# Mutational analysis of a nanobody designed against a GIY-YIG domain-containing protein

The target was a GIY-YIG domain-containing protein from Candidatus Kuenenbacteria.

Target sequence: MSYKVYLLKSELDNTYYIGYTGDIENRLEYHNNGKVKYTSKKKPWRLIGYEEYNKENEARWREYTLKHNANEHYKFIKKVAKI

Starting nanobody sequence, numbered sequentially: QVQLQESGGGLVQPGGSLRLSCIASGRTSSIAAMGWFRQVPGKERTFVSGIIWNSGITYYVNSVKGRFTISRDRAKNTVYLQMNSLKPEDTAVYYCAALLSGDPETYWGQGTQVTVSS

Computed backbone of the complex, before any changes:
């Protein structure tokens, strides 16, 4: 159990990135080692927080929704970053 | 809270068509996305298709692209799944799913059986 829909913040330019993973510690290292094309140019990244899921398909569904619904994207950032 | 009620399942021959409907009630003004998952006995539910409620952007698992079409009627709080060119591997219980605005929880319907058999 433990899939996470997570929020990263770039320490380079303060932009945010949303993703999902079954292993948050390895995923953060993957981003910061430049292994994700979209995020590699803005490393290093800091983990801000996440929502937890028992099922991968629900995490993927949530992550997809957040990336394609701008209002939900914004609400997720506000909630997780406590702003 | 939102309540979801599916309909339109049944028995159909390979190559046939079915149209599923799902009506949402309760906090329907908060719907951010709706979609369809399916489950065969002994396996986990798997994603089939989804639609972003306000924009209408759709998403499909590769195995159903070109055969299934998701749509919605926001006035009726209803999502549809038109299933064409049905195959035996599409046999499953189909569940309606919803995400509400600001809420990470997935809400589920009761499911409707689709059986594709010669």
């Amino acid at each position: 159990m433990s899939y996470k829909v997570y929020l990263l913040k770039s320490e380079l330019d303060n932009t945010y990135y949303i993703g999902y993973t079954g292993d948050i510690e390895n995923r953060l290292e993957y981003h910061n080692n430049g292994k994700v094309k979209y995020t590699s140019k803005k490393k290093p990244w800091r983990l801000i927080g996440y929502e937890e899921y028992n099922k991968e398909n629900e995490a993927r569904w949530r992550e997809y929704t957040l990336k394609h619904n701008a209002n939900e994207h914004y609400k997720f950032i506000k909630k997780v970053a406590k702003i | 809270q939102v309540q979801l009620q599916e309909s339109g399942g049944g028995l159909v021959q390979p190559g046939g068509s079915l149209r599923l409907s799902c009506i949402a009630s309760g906090r329907t003004s908060s719907i951010a996305a709706m979609g369809w998952f399916r489950q065969v006995p002994g396996k986990e539910r798997t994603f089939v298709s989804g639609i972003i409620w306000n924009s209408g952007i759709t998403y499909y698992v590769n195995s159903v692209k070109g055969r299934f079409t998701i749509s919605r009627d926001r006035a009726k709080n209803t999502v549809y799944l038109q299933m064409n060119s049905l195959k035996p591997e599409d046999t499953a219980v189909y569940y309606c799913a919803a995400l509400l605005s600001g809420d990470p929880e997935t809400y589920w319907g009761q499911g409707t059986q689709v059986t594709v058999s010669s």

All structures and outcomes described here were computed predictions, and no affinity was measured.

## 1. S101->T

The mutation S101->T, in the binder's CDR3, caused a large decrease in predicted affinity. In the starting design, the serine formed hydrogen bonds with target E72 and K75, whereas the variant could not be placed reliably on the target. Threonine keeps the hydroxyl but adds a methyl group, which may have crowded the site or turned the hydroxyl away from its partners.

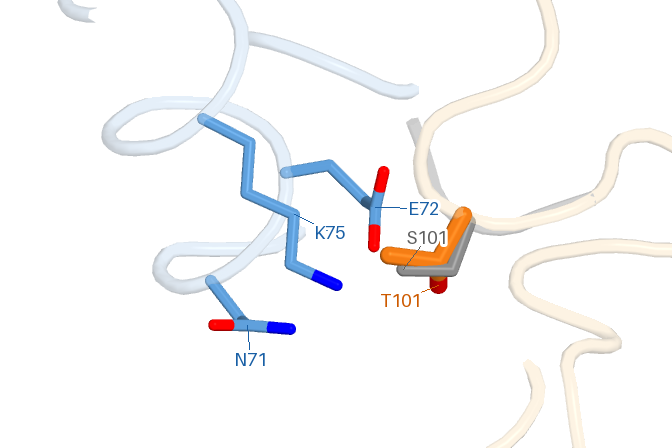
S101->T laid onto the earlier design's pose, with the old side chain in gray, the new one in orange and target N71, E72 and K75 in blue. Only one of the repeated predictions is pictured each time, with dashes for its possible hydrogen bonds; the discussion ignores those that don't recur across predictions.

## 2. L99->V

With L99->V in CDR3, the nanobody was predicted to bind far worse. The leucine had rested against W61, R62 and T65 on a target helix, and with valine no convincing binding mode emerged. Valine is also hydrophobic, but it is shorter and branches nearer the backbone, so it probably could not span this patch.

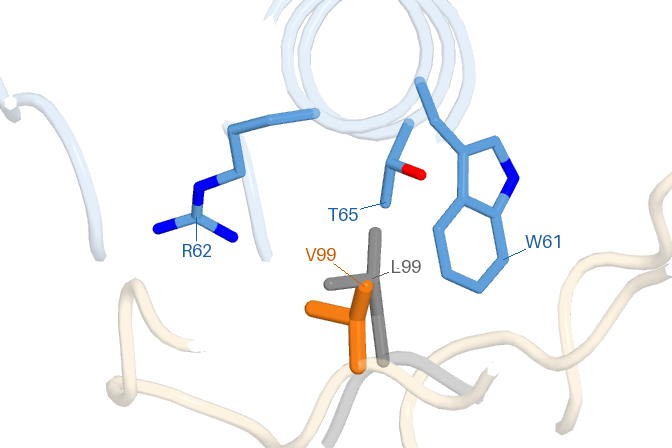
L99->V with target W61, R62 and T65.

## 3. N54->Y, S101->Q and P104->L

Combining N54->Y in CDR2 with S101->Q and P104->L in CDR3 gave a large predicted loss. Binder N54 had only grazed target N69, but S101 had hydrogen-bonded to target E72 and K75. Binder P104 had lain against target E51 and made a backbone hydrogen bond to target Y53, both strand residues. The variant's orientation was uncertain. Lengthening residue 101 or removing the rigid proline could have disturbed CDR3, although the effects could not be separated.

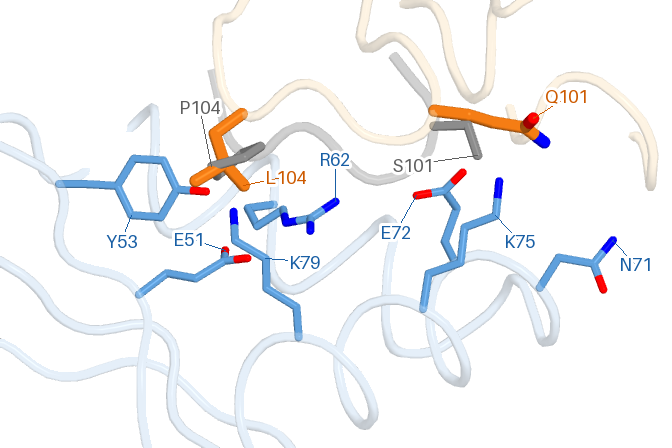
P104->L and S101->Q with nearby target residues, including E51, Y53, E72 and K75.

## 4. S101->D

S101->D was predicted to be strongly deleterious. No dependable complex was obtained to show what became of the serine's hydrogen bonds to target E72 and K75. Aspartate could in principle pair with the lysine, but it normally cannot donate a hydrogen bond to the glutamate and would be expected to repel it.

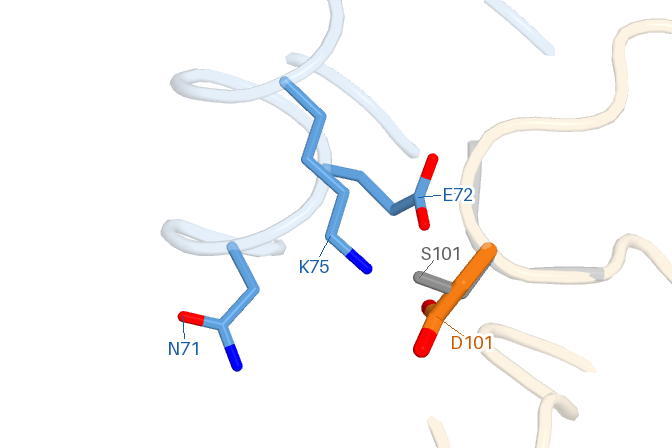
S101->D beside target N71, E72 and K75.

## 5. Y59->L

Predicted affinity was essentially unchanged by Y59->L in CDR2, and the starting design remained the running best. The tyrosine had hydrogen-bonded to target R60 and leaned against target Y64, while leucine kept only the Y64 contact. This suggested that both the hydrogen bond and the aromatic ring were dispensable.

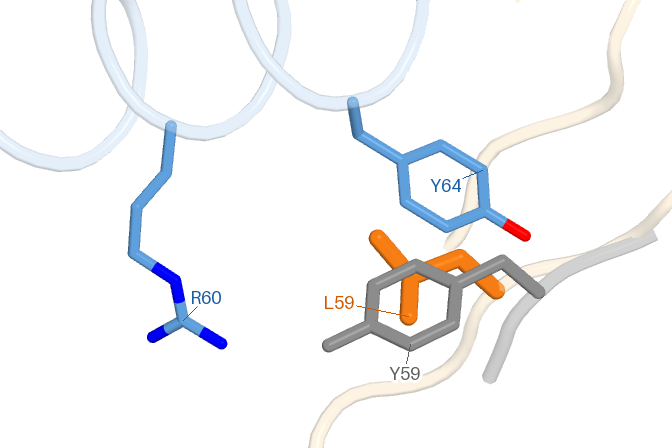
Y59->L with target R60 and Y64.

## 6. G35->V

The CDR1 variant G35->V came out far behind in the prediction. The glycine had made only marginal contact with target W61, and the variant had no well-defined position on the target. A glycine can matter by leaving space, and valine may have intruded on room needed by the target's tryptophan or by neighboring binder side chains.

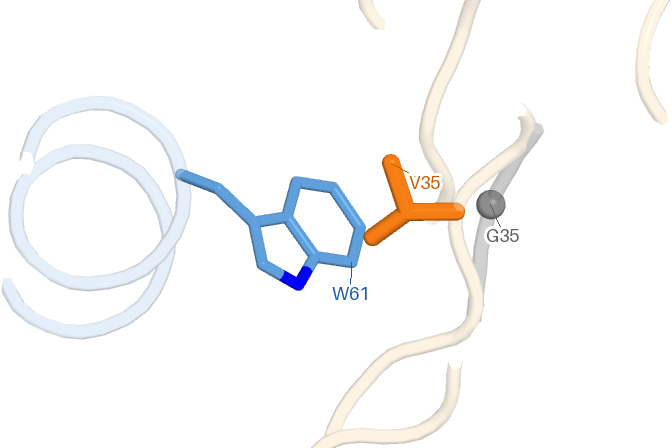
G35->V laid onto the earlier design's pose, next to target W61.

## 7. G102->S

G102->S in CDR3 decreased predicted affinity. Serine retained the backbone hydrogen bond that glycine had made to target E72, so the contacts did not explain the loss. One possibility is that the loop favored a backbone conformation most accessible to glycine.

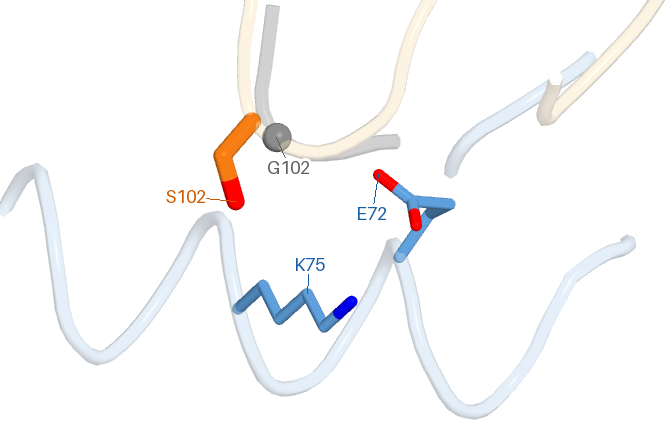
G102->S with target E72 and K75.

## 8. G102->P

At the same position, G102->P produced a large predicted loss. The glycine backbone had hydrogen-bonded to target E72, but the proline variant could not be positioned with confidence. Proline lacks an amide hydrogen and restricts the backbone, so it probably compromised both that bond and the shape of the loop. This would fit the smaller penalty for serine, which kept the bond.

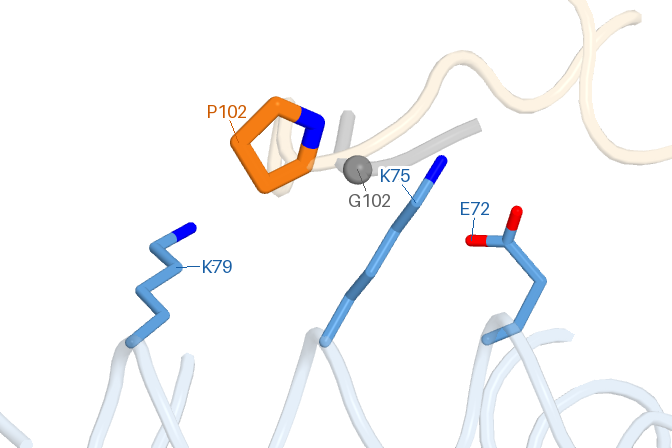
G102->P with target E72, K75 and K79.

## 9. L100->A

The nanobody carrying L100->A in CDR3 was predicted to bind much worse. No reliable arrangement of the complex was found, even though the leucine had merely brushed target E72. So slight a contact did not account for the result, and the side chain may instead have supported the loop from within the binder.

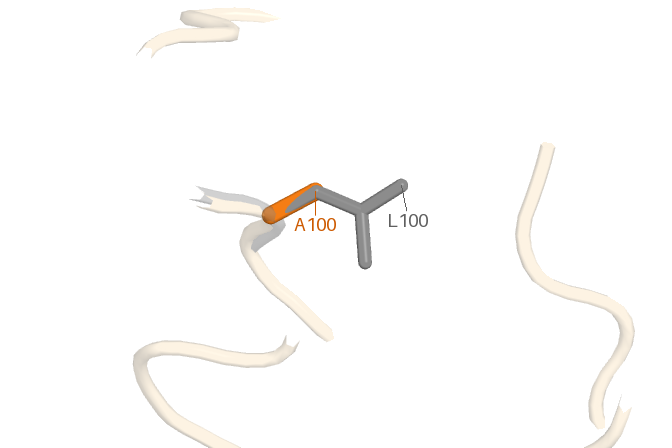
L100->A, with no target residue close enough to be drawn.

## 10. I51->F, L99->E and S101->M

Predicted affinity fell sharply when I51->F in CDR2 was combined with L99->E and S101->M in CDR3. Binder I51 had scarcely reached target W61, whereas L99 had covered target W61, R62 and T65, and S101 had bonded to target E72 and K75. The new contacts were unresolved. Burying a charge at position 99 and losing the hydroxyl at 101 were both plausible costs, but no single mutation could be blamed.

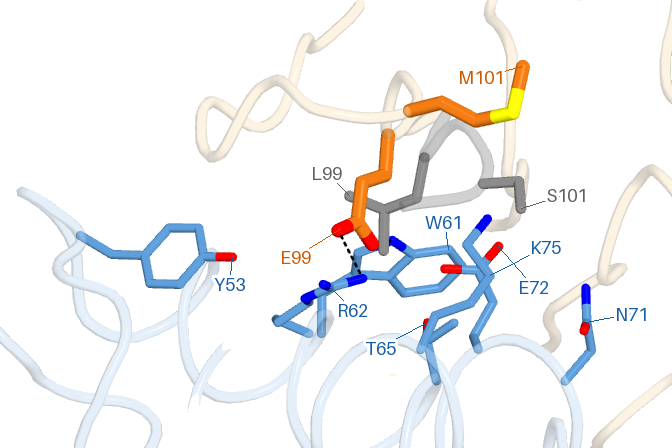
L99->E and S101->M with target residues including W61, R62, T65, E72 and K75.

## 11. Y59->K

Y59->K increased predicted affinity, and this variant became the running best. Like leucine before it, lysine kept the contact with target Y64 and gave up the tyrosine's hydrogen bond to target R60. Its long aliphatic stem can lie along an aromatic ring, which may be why it was accommodated. The contacts did not reveal why it surpassed tyrosine when leucine had not.

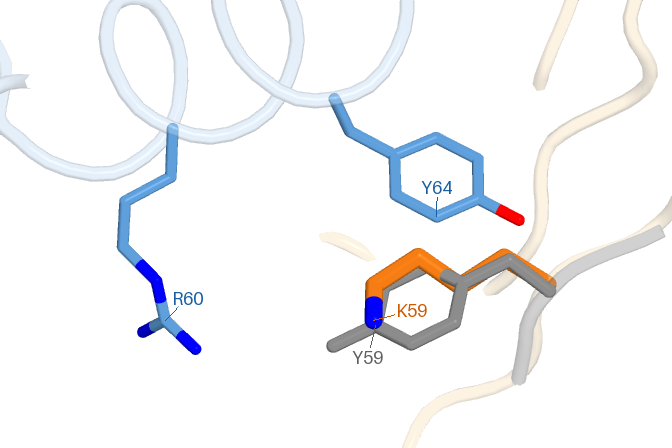
Y59->K beside target R60 and Y64.

## 12. I52->V, L99->V and P104->Y

A variant adding I52->V in CDR2 and L99->V and P104->Y in CDR3 finished far behind the running best in the prediction. Binder I52 had nestled among target Y64, T65, H68 and N69. Binder L99 had met target W61, R62 and T65, and binder P104 had engaged target E51 and Y53. With all three replaced, the binding mode was uncertain. L99->V had been very costly alone and may have sufficed, so little could be concluded about the other two.

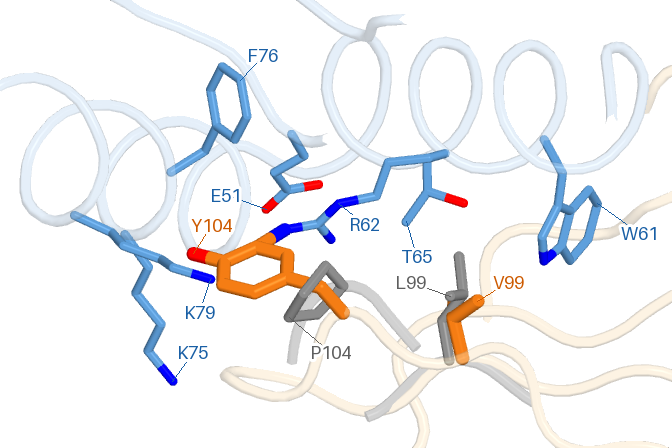
P104->Y and L99->V with target residues including E51, W61, R62 and T65.

## 13. T106->I

T106->I in CDR3 was predicted to be neutral, leaving the running best unchanged. Threonine had touched target W61, and isoleucine kept that contact while also reaching target E58. The larger, nonpolar side chain appeared to fit, but the added contact brought no evident advantage in this background.

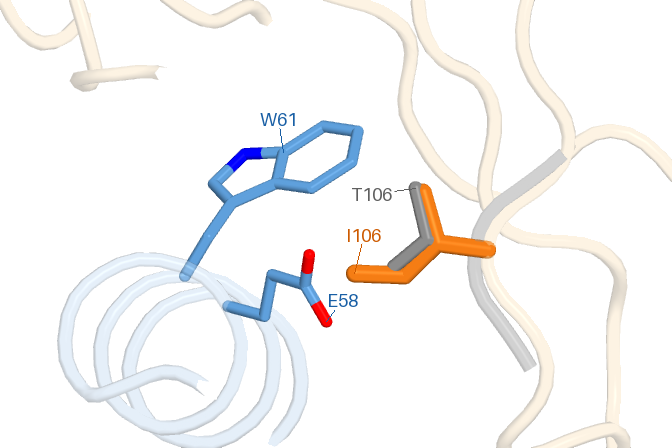
T106->I with target E58 and W61.

## 14. L99->Q

The single mutation L99->Q led to a predicted loss. Glutamine stayed against target W61 and R62 and replaced leucine's packing against target T65 with a hydrogen bond. It apparently had the reach that valine lacked, but the new bond may not have repaid the cost of removing a polar amide from water.

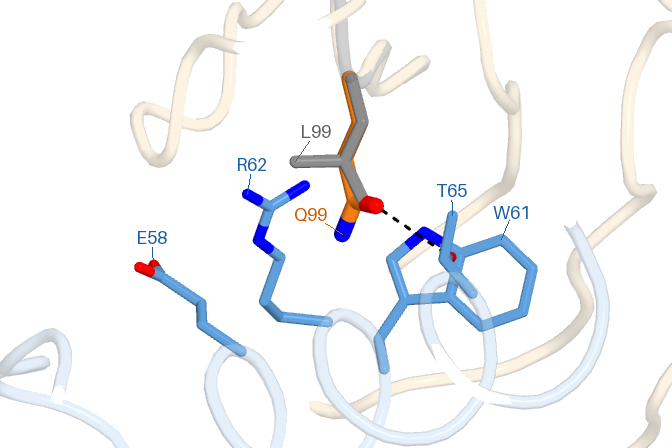
L99->Q with target E58, W61, R62 and T65.

## 15. I52->T

I52->T in CDR2 lowered predicted affinity greatly. Isoleucine had filled a patch formed by target Y64, T65, H68 and N69, and the threonine variant yielded no trustworthy placement. Both residues are beta-branched, so the loss pointed to a need for isoleucine's greater size or hydrophobicity.

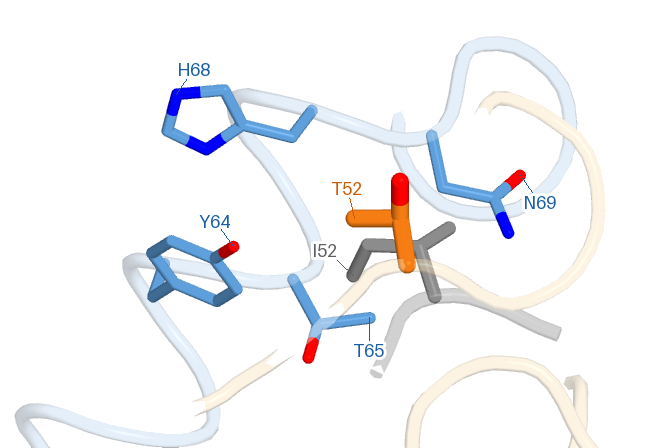
I52->T among target Y64, T65, H68 and N69.

## 16. S55->T, L99->Q and T106->I

With S55->T in CDR2 and L99->Q and T106->I in CDR3, the nanobody was predicted to bind better, and all three mutations joined Y59->K in the running best. Binder S55 had grazed target H68, while T55 made no persistent target contact. Binder Q99 preserved leucine's packing against target W61, R62 and T65 and added hydrogen bonds to R62, T65 and the W61 backbone. Binder I106 again added target E58 to the existing W61 contact.

Individually, L99->Q had been deleterious and T106->I neutral in the prediction. Here glutamine formed a fuller hydrogen-bond network than it had alone, perhaps because isoleucine, which shared target W61 with it, helped to position the amide. S55->T was not tested separately, however, so the gain could be assigned only to the combination.

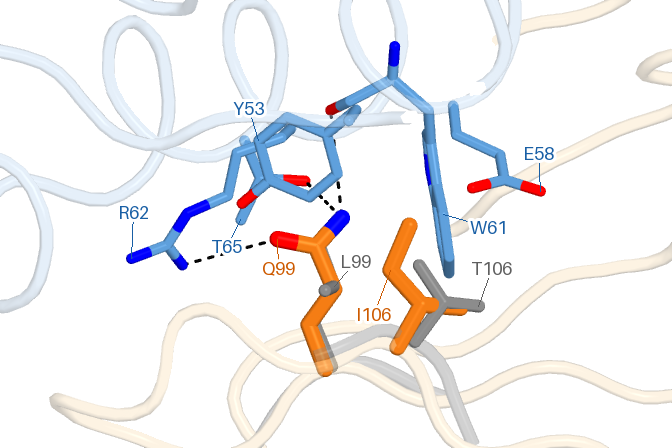
L99->Q and T106->I with target Y53, E58, W61, R62 and T65.

## 17. G50->T

G50->T in CDR2 gave a predicted gain and was carried into the running best. Glycine had hardly contacted target W61, whereas threonine hydrogen-bonded to it and sat against both W61 and Y64. The binder's framework residue F47 lost its own contact with W61. Threonine seems to have filled a gap with suitable chemistry, offering a hydroxyl for the tryptophan and a methyl group for the aromatic surfaces, and this apparently outweighed the lost contact.

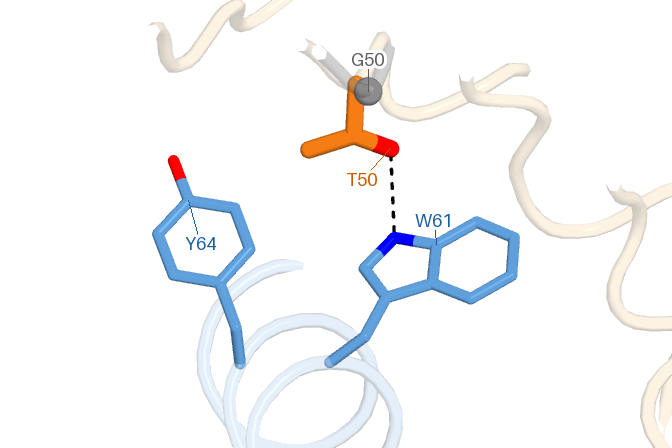
G50->T with target W61 and Y64.

## 18. T50->G, N54->S and K59->Y

Together, the CDR2 mutations T50->G, N54->S and K59->Y were predicted to be deleterious and were not kept. Glycine at position 50 gave up the hydrogen bond to target W61 and the close packing against W61 and Y64. Position 54 remained at the fringe of target N69. Tyrosine at 59 kept the target Y64 contact and removed a positive charge from beside target R60, without restoring the original hydrogen bond.

Elsewhere, binder F47 regained target W61 and binder I52 lost target Y64. The reversal of two individually favorable mutations probably explained the loss, although an effect of N54->S could not be excluded.

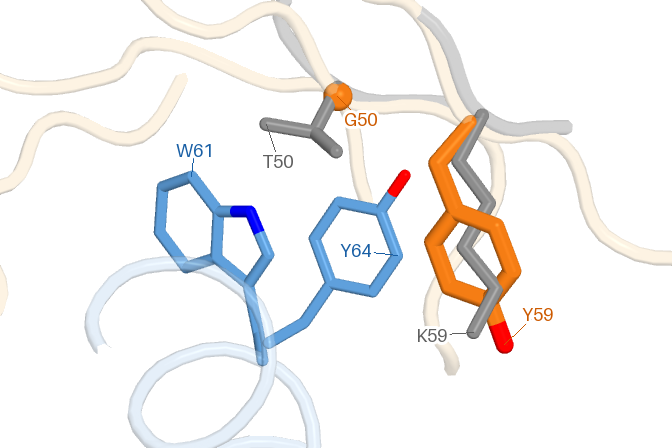
K59->Y and T50->G with target W61 and Y64.

## 19. A33->G, T50->G and S101->N

The variant with A33->G in CDR1, T50->G in CDR2 and S101->N in CDR3 was predicted to bind far worse. In the running best, binder A33 touched target T65, binder T50 engaged target W61 and Y64, and binder S101 bonded to target E72 and K75. The modelled complex was too uncertain to show new contacts. The loss matched those of the other variants that replaced S101, but any of the three mutations could have contributed.

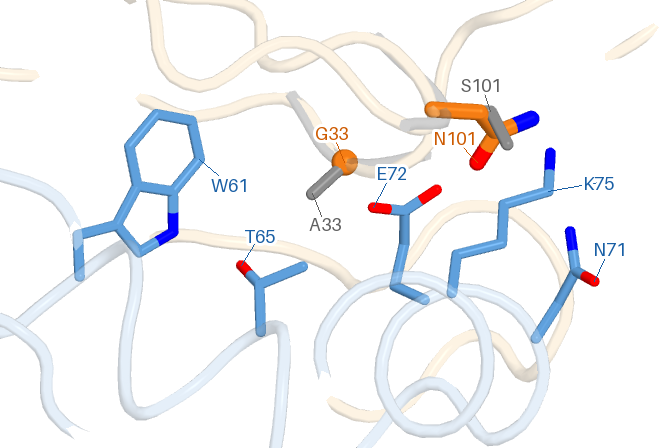
S101->N and A33->G with target W61, T65, N71, E72 and K75.

## Final design and target preferences

The best design overall was variant 17, which carried G50->T, S55->T, Y59->K, L99->Q and T106->I. It was predicted to bind far better than the starting nanobody, and its interface was modelled with confidence.

Final sequence: QVQLQESGGGLVQPGGSLRLSCIASGRTSSIAAMGWFRQVPGKERTFVSTIIWNTGITKYVNSVKGRFTISRDRAKNTVYLQMNSLKPEDTAVYYCAAQLSGDPEIYWGQGTQVTVSS

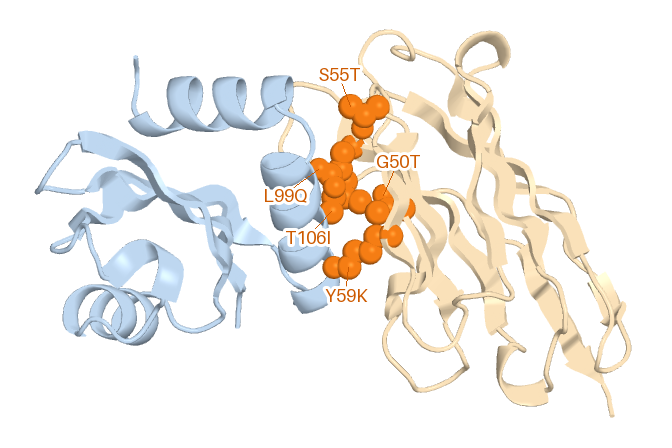
The final complex, with the target in pale blue, the binder in pale orange and the side chains that differ from the start as orange spheres.

The predictions favored a binder that enclosed target W61 and followed the adjoining helical surface. Binder F37, T50, A97, Q99 and I106 all contacted this tryptophan. At position 50, threonine, able both to pack and to hydrogen-bond, was preferred to glycine. Position 99 appeared to need reach: leucine served, and glutamine came out ahead only together with T55 and I106. Isoleucine was favored at 52, against target Y64, T65, H68 and N69. Position 59 accepted varied side chains that could lie against target Y64, and lysine did best despite its proximity to target R60.

In CDR3, the predictions favored a small hydroxyl side chain, serine, at 101 for target E72 and K75, and glycine at 102 for the backbone bond to E72. Binder P104 met the target's strand residues E51 and Y53, although it was never varied alone. Other modelled contacts, not tested by mutation, linked binder A32 to target N69 and E72, binder R45 to target N57, binder W108 to target E58, and binder E44 to target K55 through a salt bridge.

The predictions argued against replacing binder S101 or G102, shortening L99 to valine, or making position 52 smaller and polar. They also disfavored valine at 35 and alanine at 100, where large predicted losses arose even though the original residues had almost no contact with the target.